The target was beta-L-arabinobiosidase (hypBA2) from Bifidobacterium longum subsp. longum.

Target sequence, possibly a single domain: TNVDSASKSTTNVAKDADVTGTTYAEKDTNYPAKNAVDGKTVMESFWGTKGSENKTDTLNIKFKDGKQKIDDIRLYFYQSSSSQTISGYAEPANYKLEYQKDDGTWAPIADQVRTPNYAGANYNRIQFTPVETTTIRVTFTPQAGMAVGVKEIEAYNT

Starting antibody Fv, numbered sequentially along each chain: VH: QVQLVQSGAEVKKPGASVKVSCKAFGYTFTGYYLHWVRQAPGQGLEWVGWINPNSGDTNYAQKFQGRVTMTRDTSISTAYMELSRLRSDDTAVYYCARVRWGYDAFDIWGQGTMVTVSS VL: DIQMTQSPSSVSASVGDRVTIACRASQSISSYLNWYQQRPGKAPQLLIYAASSLQSGVPSRFSGSGSGTDFTLTINSLQPEDFATYYCQQSYYTPWTFGGGTKLEIK

The predicted pose of the binder on its target:
């Protein structure tokens, strides 16, 4: 009934989230962190890490509507190709998903089922045992010689 | 059953190369990164690197950069680690291990392959 | 590189004892800390992942705690099969690194 329906939603709770705390501030303003939460998966709307001197970079996503129950994250990577004008980007070698607990500490999202199991070139769906949180963060390890572009991150309760 | 089965022990002279194999059973080989970890006799564990069996992408510890090559053959669900220009301090048991996503822990280990480097 | 300092390097204990092993990271690793048991002549086996989560099939007398830089493995009521070497390992940044090990010996 309504209780069961209230625990499931088609609403992307990450859309327009506060991305303050993201570790890399794009020196070129063309690919800022807010592009990863603007609801667009188009080629030129992504957060880009090209020029970062960090070993890893973290995208921080504080939900605009406060604490949310989520069990489903979708990650869309930008991948440079011969048919695209923006070079030097590939899916990360690894990504780590964490949520913020009520006491302010961070925990890995456990029991993940990733589709695909590795970081896919474009679309990635990560399903997991539900967590309740105000904030998630994703830490990306780039492939050697490449930068990471995140077109969008979405979070759902399915 | 989920398991990783490695090739047998090797004895090599300094300056030679060794190639260790790791065959996966009971799970989708291309769906999980494989790591290589070594252990010198009586010593602790040392990370060598990883391979993504789907893409072939690799990442090596700096200590081994230029001497290690990790490859795979997806048609037979087998990963390989080749270490060149061997020296006596490369004597160790070499393990392959599967990473479980989310918390990035080694949940399945091969039985290990002893590589002995002696003149 | 993140250095993992494990203490003690060895401990003598009796069946039924409670043993605590410490692991310290040189910088924060969040909760990306794993514990392994290695019996002589065997490959390591996963005990604890994500600092405190018990791997399937591992007895409940094992527990892990900690976050950030300081972590602890506790074994309550030691059994004969628990005499082995224990390693902590961080999986936060490559290269992934292990503690130096703690050899648990029968007294």
């Amino acid at each position: 009934t309504n209780v069961d329906s209230a625990s499931k939603s088609t609403t992307n709770v990450a859309k327009d989230a506060d991305v303050t705390g993201t570790t890399y501030a794009e020196k070129d303003t063309n690919y800022p962190a807010k592009n990863a939460v603007d609801g667009k998966t188009v080629m030129e709307s992504f957060w880009g890490t090209k020029g970062s001197e960090n070993k890893t970079d973290t995208l921080n996503i504080k939900f605009k509507d406060g604490k949310q129950k989520i069990d489903d994250i979708r990650l869309y990577f930008y991948q440079s190709s011969s048919s695209q004008t923006i070079s030097g980007y590939a899916e990360p070698a690894n990504y780590k998903l964490e949520y913020q607990k009520d006491d302010g500490t961070w925990a890995p999202i456990a029991d993940q089922v990733r589709t695909p199991n590795y970081a896919g070139a474009n679309y990635n769906r990560i399903q997991f045992t539900p967590v309740e949180t105000t904030t998630i963060r994703v830490t990306f390890t780039p492939q050697a010689g490449m930068a990471v572009g995140v077109k969008e991150i979405e979070a759902y309760n399915t | 059953q989920v398991q990783l089965v490695q090739s047998g022990a090797e004895v090599k002279k300094p300056g030679a190369s060794v190639k260790v194999s790791c065959k996966a059973f009971g799970y989708t080989f291309t769906g999980y990164y494989l790591h290589w970890v070594r252990q010198a006799p009586g010593q602790g564990l040392e990370w060598v690197g990883w391979i993504n069996p789907n893409s072939g992408d690799t990442n090596y510890a700096q200590k081994f950069q230029g001497r290690v090559t990790m490859t795979r053959d997806t048609s037979i669900s087998t990963a390989y680690m080749e270490l060149s220009r061997l020296r006596s301090d490369d004597t160790a048991v070499y393990y392959c291990a599967r990473v479980r996503w989310g918390y990035d822990a080694f949940d399945i280990w091969g039985q290990g392959t002893m590589v002995t480097v002696s003149s | 590189d993140i250095q993992m300092t494990q203490s003690p390097s060895s401990v003598s204990a009796s069946v039924g004892d409670r043993v605590t092993i410490a692991c310290r990271a040189s910088q924060s690793i969040s909760s990306y800390l794993n514990w392994y048991q290695q019996r002589p002549g065997k490959a390591p086996q996963l005990l604890i992942y994500a600092a405190s989560s018990l791997q399937s099939g591992v007895p409940s007398r094992f527990s892990g705690s900690g976050s950030g830089t300081d972590f602890t493995l506790t074994i309550n009521s030691l059994q004969p099969e628990d005499f082995a070497t224990y390693y902590c390992q961080q999986s936060y940044y490559t290269p992934w690194t292990f503690g130096g090990g703690t050899k648990l010996e029968i007294k």

All structures and binding effects were predicted by computation, and none was measured.

In round 1, replacement of heavy tyrosine 32 to histidine and heavy asparagine 54 to arginine was predicted to destabilize the complex. Heavy Asn54, in CDR-H2, had hydrogen-bonded to target Tyr118 and rested against it, while heavy Tyr32, in CDR-H1, had only grazed target Asn117. The variant could not be placed reliably. A long, charged arginine may have suited the Tyr118 site poorly, but the two effects were not separated.

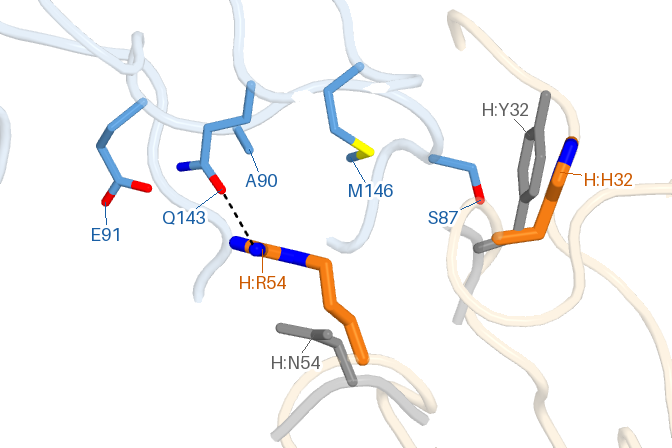
Heavy tyrosine 32 to histidine and asparagine 54 to arginine, with the old binder overlaid on the new pose, old side chains gray, new ones orange, and target residues including Glu91 and Gln143 blue. Each close-up shows one of several predicted models, with close polar atoms joined by dashes; the discussion ignores those that don't recur across predictions.

Round 2 paired heavy tyrosine 32 to histidine with light serine 30 to arginine, and ranked far lower than the starting design, still the current lead. Light Ser30, in CDR-L1, had hydrogen-bonded to target Glu98. Although arginine can pair with glutamate, no dependable binding mode emerged, perhaps because this site needed a small side chain.

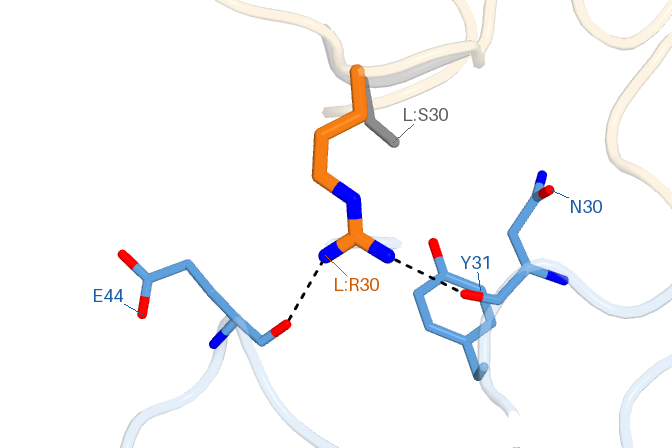
Light serine 30 to arginine, overlaid in the new pose, with target Asn30, Tyr31 and Glu44.

In round 3, heavy tyrosine 32 to histidine and light threonine 94 to phenylalanine made predicted binding stronger. Neither new residue contacted the target consistently, nor had light Thr94 in CDR-L3, and heavy Trp101 lost its hydrogen bond to the backbone of target Asn117. The contacts did not explain the gain. This variant became the current lead.

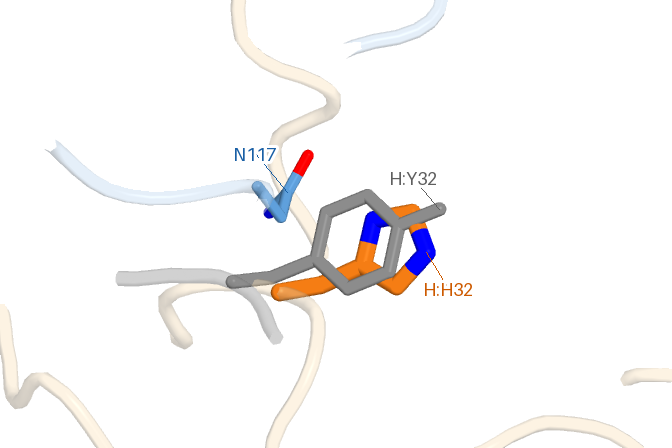
Heavy tyrosine 32 to histidine, with target Asn117.

Round 4 introduced light serine 53 to arginine and light tyrosine 92 to tryptophan, leaving the ranking essentially unchanged. In CDR-L2, light Arg53 reached target Ala110, where serine had made no lasting contact. In CDR-L3, the larger ring of light Trp92 kept the packing against target Lys96 and added Thr139. Heavy Trp101 and Tyr103 gained hydrogen bonds, but light Ser31 and Ala50 lost contacts with target Trp106 and Pro108, respectively. These changes may have cancelled out, and neither replacement was kept.

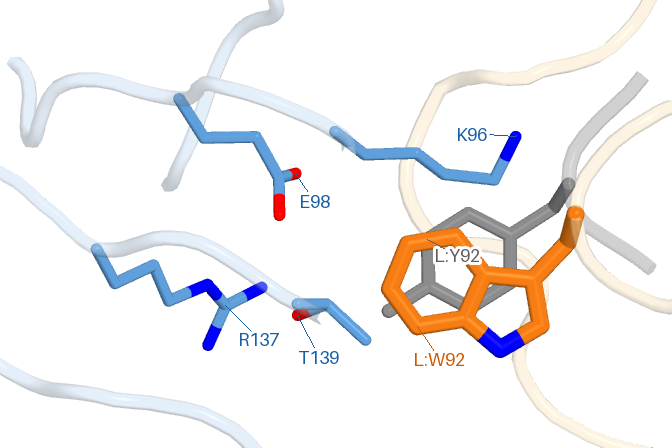
Light tyrosine 92 to tryptophan, with target Lys96, Glu98, Arg137 and Thr139.

With heavy arginine 100 to lysine and light phenylalanine 94 to threonine in round 5, the modelled interface deteriorated sharply. Neither heavy Arg100, in CDR-H3, nor light Phe94 had steadily touched the target, and the variant's placement was uncertain. An indirect effect on loop shape was possible, but the contacts offered no explanation.

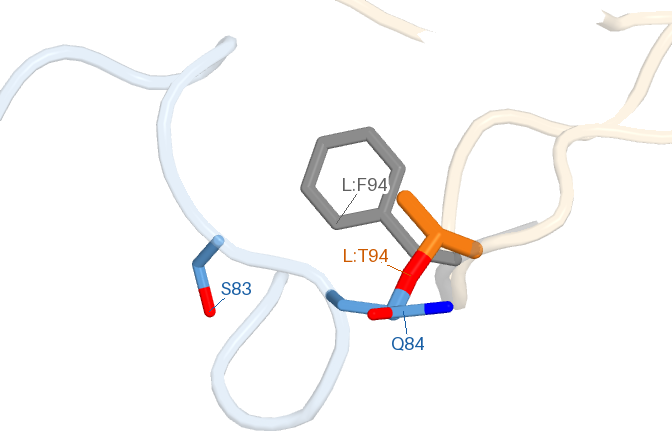
Light phenylalanine 94 to threonine, overlaid in the new pose, with target Ser83 and Gln84.

Round 6 combined three light-chain replacements, glutamine 27 to glutamate, serine 53 to arginine and phenylalanine 94 to tyrosine, and predicted binding was much weaker. None of the outgoing residues had held a stable target contact. Without a trustworthy model of the new complex, the loss could not be traced to any one of them.

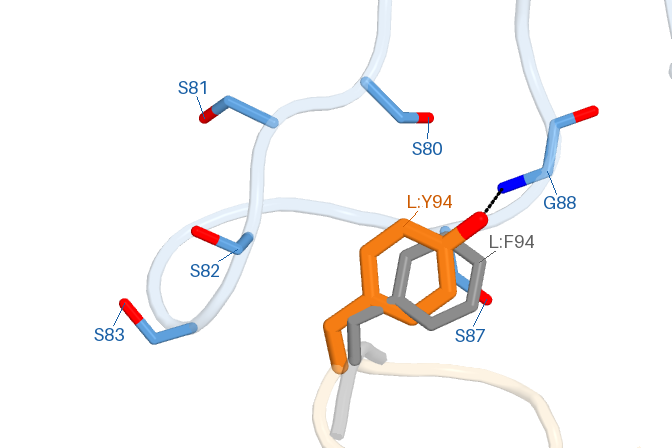
Light phenylalanine 94 to tyrosine, overlaid in the new pose, with target Ser80 to Ser83, Ser87 and Gly88.

In round 7, light serine 30 to asparagine and light phenylalanine 94 to threonine were expected to hurt considerably, so the round 3 design remained the current lead. No convincing pose was found. Asparagine may have disrupted the hydrogen bond from light Ser30 to target Glu98, although removal of the light Phe94 ring, shared with round 5, was also a plausible cause.

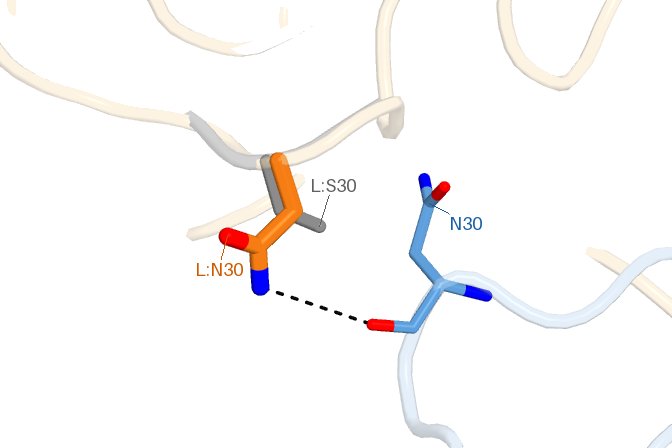
Light serine 30 to asparagine, overlaid in the new pose, with target Asn30.

Round 8 changed light glutamine 27 to glutamate, light tyrosine 92 to tryptophan and light phenylalanine 94 to tyrosine, which together were predicted to stabilize the complex greatly. Light Glu27, in CDR-L1, formed a salt bridge with target Lys55 that neutral glutamine could not supply. Light Trp92 lay against target Glu98 and Thr139, whereas tyrosine had rested on Lys96, and light Tyr94 brushed target Asn94. Light Tyr93 also gained packing with target Lys55, heavy Trp101 traded target Asn117 for Gln112, and heavy Asn54 lost its packing with target Tyr118.

All three replacements entered the current lead. Each had appeared without benefit in round 4 or 6, suggesting that their value depended on the combination.

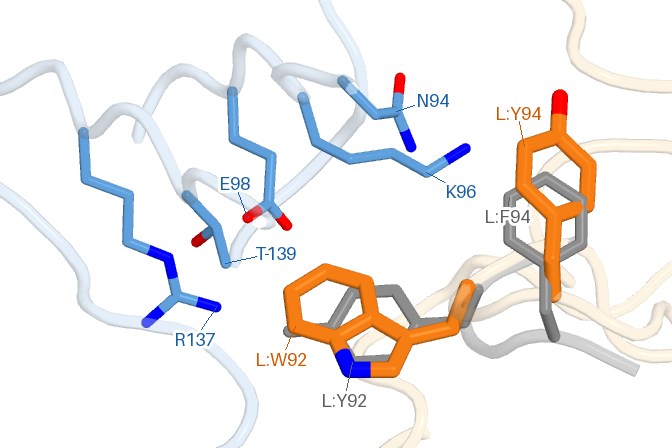
Light tyrosine 92 to tryptophan and phenylalanine 94 to tyrosine, with target Asn94, Lys96, Glu98 and Thr139.

The single replacement in round 9, light tyrosine 94 to leucine, ranked lower than the current lead. Leucine lost the glancing contact with target Asn94. The salt bridge from light Glu27 to target Lys55 also disappeared, as did the packing of heavy Trp101 against target Gln112 and Arg114. New CDR-H1 backbone hydrogen bonds to target Asn117 and Tyr118 apparently did not compensate. Tyrosine may therefore have helped to seat the whole antibody despite touching little itself.

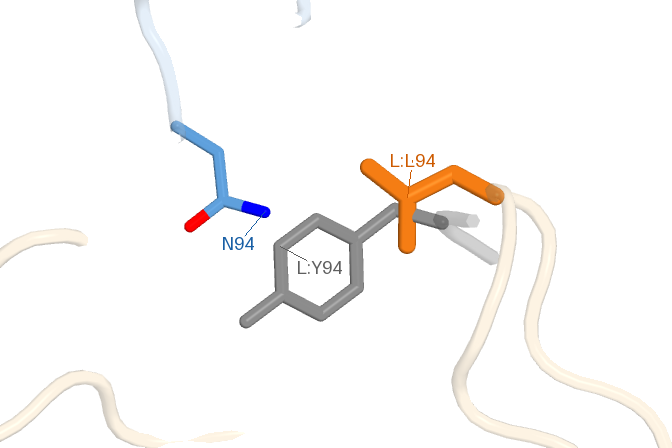
Light tyrosine 94 to leucine, with target Asn94.

Round 10 returned light tryptophan 92 to tyrosine and light tyrosine 94 to threonine, and predicted binding was weaker. Where tryptophan had packed against target Glu98 and Thr139, light Tyr92 merely skimmed target Thr56, Lys96 and Thr139. Light Thr94 made no persistent contact. The smaller pair probably covered these target strands less well, and it was discarded.

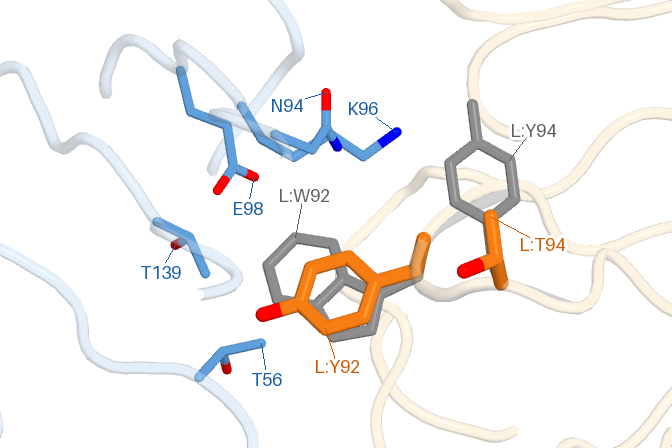
Light tryptophan 92 to tyrosine and tyrosine 94 to threonine, with target Thr56, Asn94, Lys96, Glu98 and Thr139.

In round 11, heavy histidine 32 to tyrosine and heavy glycine 102 to alanine were predicted to destabilize the complex severely. Heavy Tyr32 turned a faint contact with target Asn117 into packing and a hydrogen bond. Heavy Ala102, in CDR-H3, pressed on target Gln112, where glycine had lightly touched Pro108, Ile109, Ala110 and Gln112. The antibody shifted, gaining contacts at target Ala93 but losing the light Glu27 salt bridge and the packing of heavy Trp101 against target Gln112 and Arg114. The added methyl group may have crowded or reshaped CDR-H3, though it was not tested alone. Neither replacement was retained.

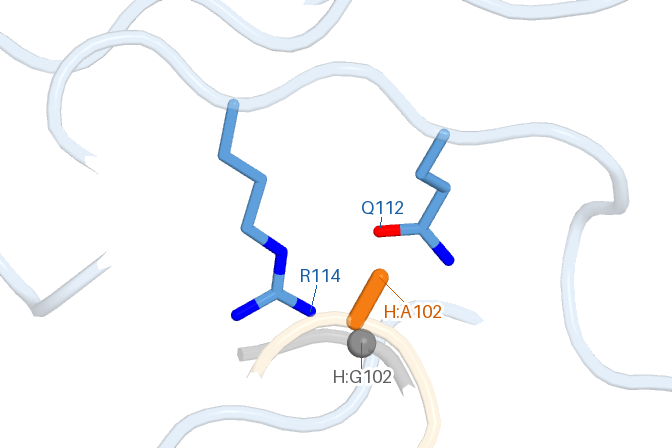
Heavy glycine 102 to alanine, overlaid in the new pose, with target Gln112 and Arg114.

After light glutamate 27 to glutamine and light tyrosine 94 to threonine in round 12, the modelled interface deteriorated. The salt bridge to target Lys55 and the slight contact with target Asn94 were both lost. Much as in round 9, CDR-H1 gained contacts at target Asn117 and Tyr118 while heavy Trp101 stopped packing against target Gln112, so losing light Tyr94 could have accounted for much of the decline.

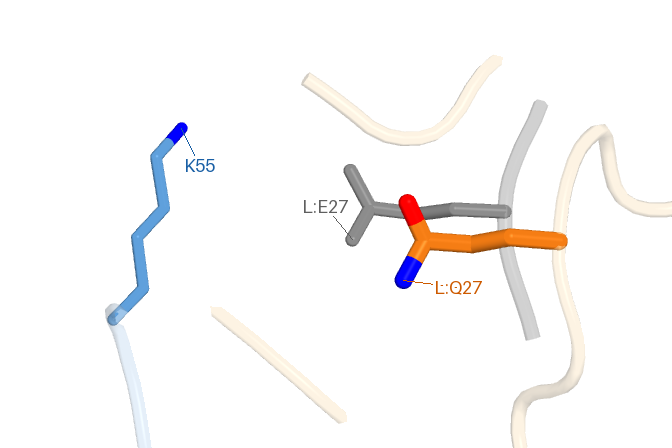
Light glutamate 27 to glutamine, with target Lys55.

Round 13 made three light-chain replacements, glutamate 27 to glutamine, tryptophan 92 to tyrosine and tryptophan 96 to tyrosine, and ranked far lower. It removed the charge that had paired with target Lys55 and the large ring over target Glu98 and Thr139. Light Trp96, in CDR-L3, had made only marginal contact with target Lys96. The new geometry was too uncertain to interpret, and the round 8 design remained the current lead.

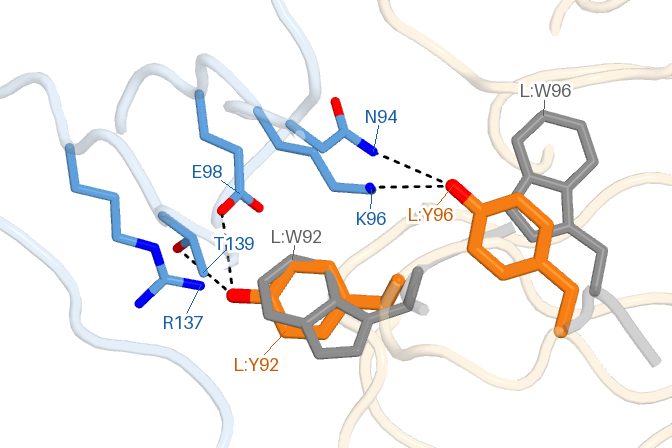
Light tryptophan 92 to tyrosine and tryptophan 96 to tyrosine, with target Asn94, Lys96, Glu98 and Thr139.

In round 14, with heavy tryptophan 101 to histidine and light tryptophan 96 to tyrosine, the modelled interface improved. Heavy Trp101, in CDR-H3, had packed against target Gln112 and Arg114, with a main-chain hydrogen bond to Gln112. The smaller histidine instead settled against target Asn117 and Tyr118, while light Tyr96 grazed target Asn94 and Lys96. As the antibody repositioned, heavy His32 hydrogen-bonded to target Asn117, and heavy Tyr33 engaged target Ala93 and Tyr118. This fit may have outweighed the loss of a light Ser31 hydrogen bond and of the salt bridges from heavy Asp104 to target Lys96 and light Glu27 to target Lys55. Both replacements were kept, with their separate contributions unresolved.

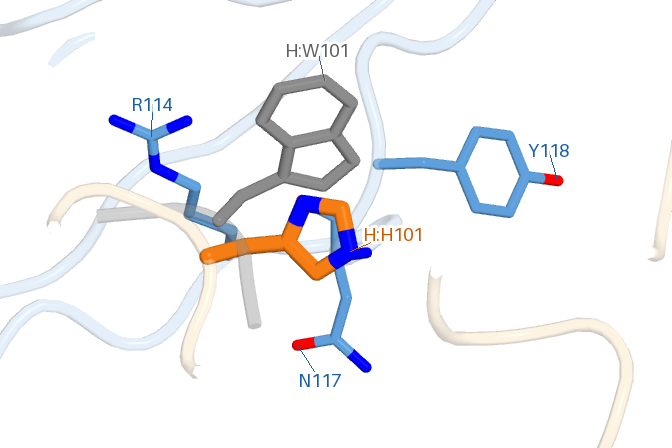
Heavy tryptophan 101 to histidine, with target Arg114, Asn117 and Tyr118.

The round 14 design was the best overall and ranked far higher than the start, with a confidently modelled interface. It carried heavy His32 and His101 and light Glu27, Trp92, Tyr94 and Tyr96.

Final sequence: VH: QVQLVQSGAEVKKPGASVKVSCKAFGYTFTGHYLHWVRQAPGQGLEWVGWINPNSGDTNYAQKFQGRVTMTRDTSISTAYMELSRLRSDDTAVYYCARVRHGYDAFDIWGQGTMVTVSS VL: DIQMTQSPSSVSASVGDRVTIACRASESISSYLNWYQQRPGKAPQLLIYAASSLQSGVPSRFSGSGSGTDFTLTINSLQPEDFATYYCQQSWYYPYTFGGGTKLEIK

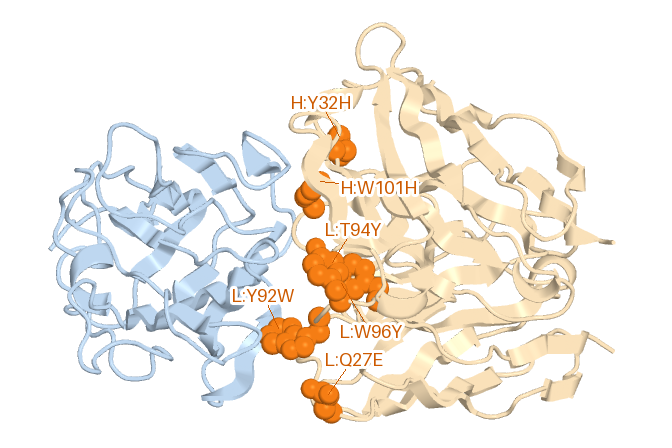
The final complex, with the target pale blue, the binder pale orange and side chains that differ from the start as orange spheres.

Overall, the predictions favored aromatic side chains able to hydrogen-bond across this largely polar surface. In the light chain, Tyr32 covered target Lys96, Glu98 and Pro108, Trp92 met target Lys96 and Thr139, and Tyr93 lay on target Lys55, Thr56 and Thr141. Light Tyr94 hydrogen-bonded to target Asn94, and the small light Ser30 to target Glu98. In the heavy chain, His32, Tyr33, His101 and the short, polar Asn54 gathered around target Asn117 and Tyr118, while heavy Tyr103 hydrogen-bonded to the target backbone at Ile109, Asp111 and Gln112. The salt bridges appeared dispensable in this pose.

The predictions disfavored a non-aromatic residue at light 94, the only position changed alone. On the less certain evidence of combined replacements, they also argued against enlarging light Ser30 or heavy Gly102, shrinking light Trp92, or placing arginine at heavy 54.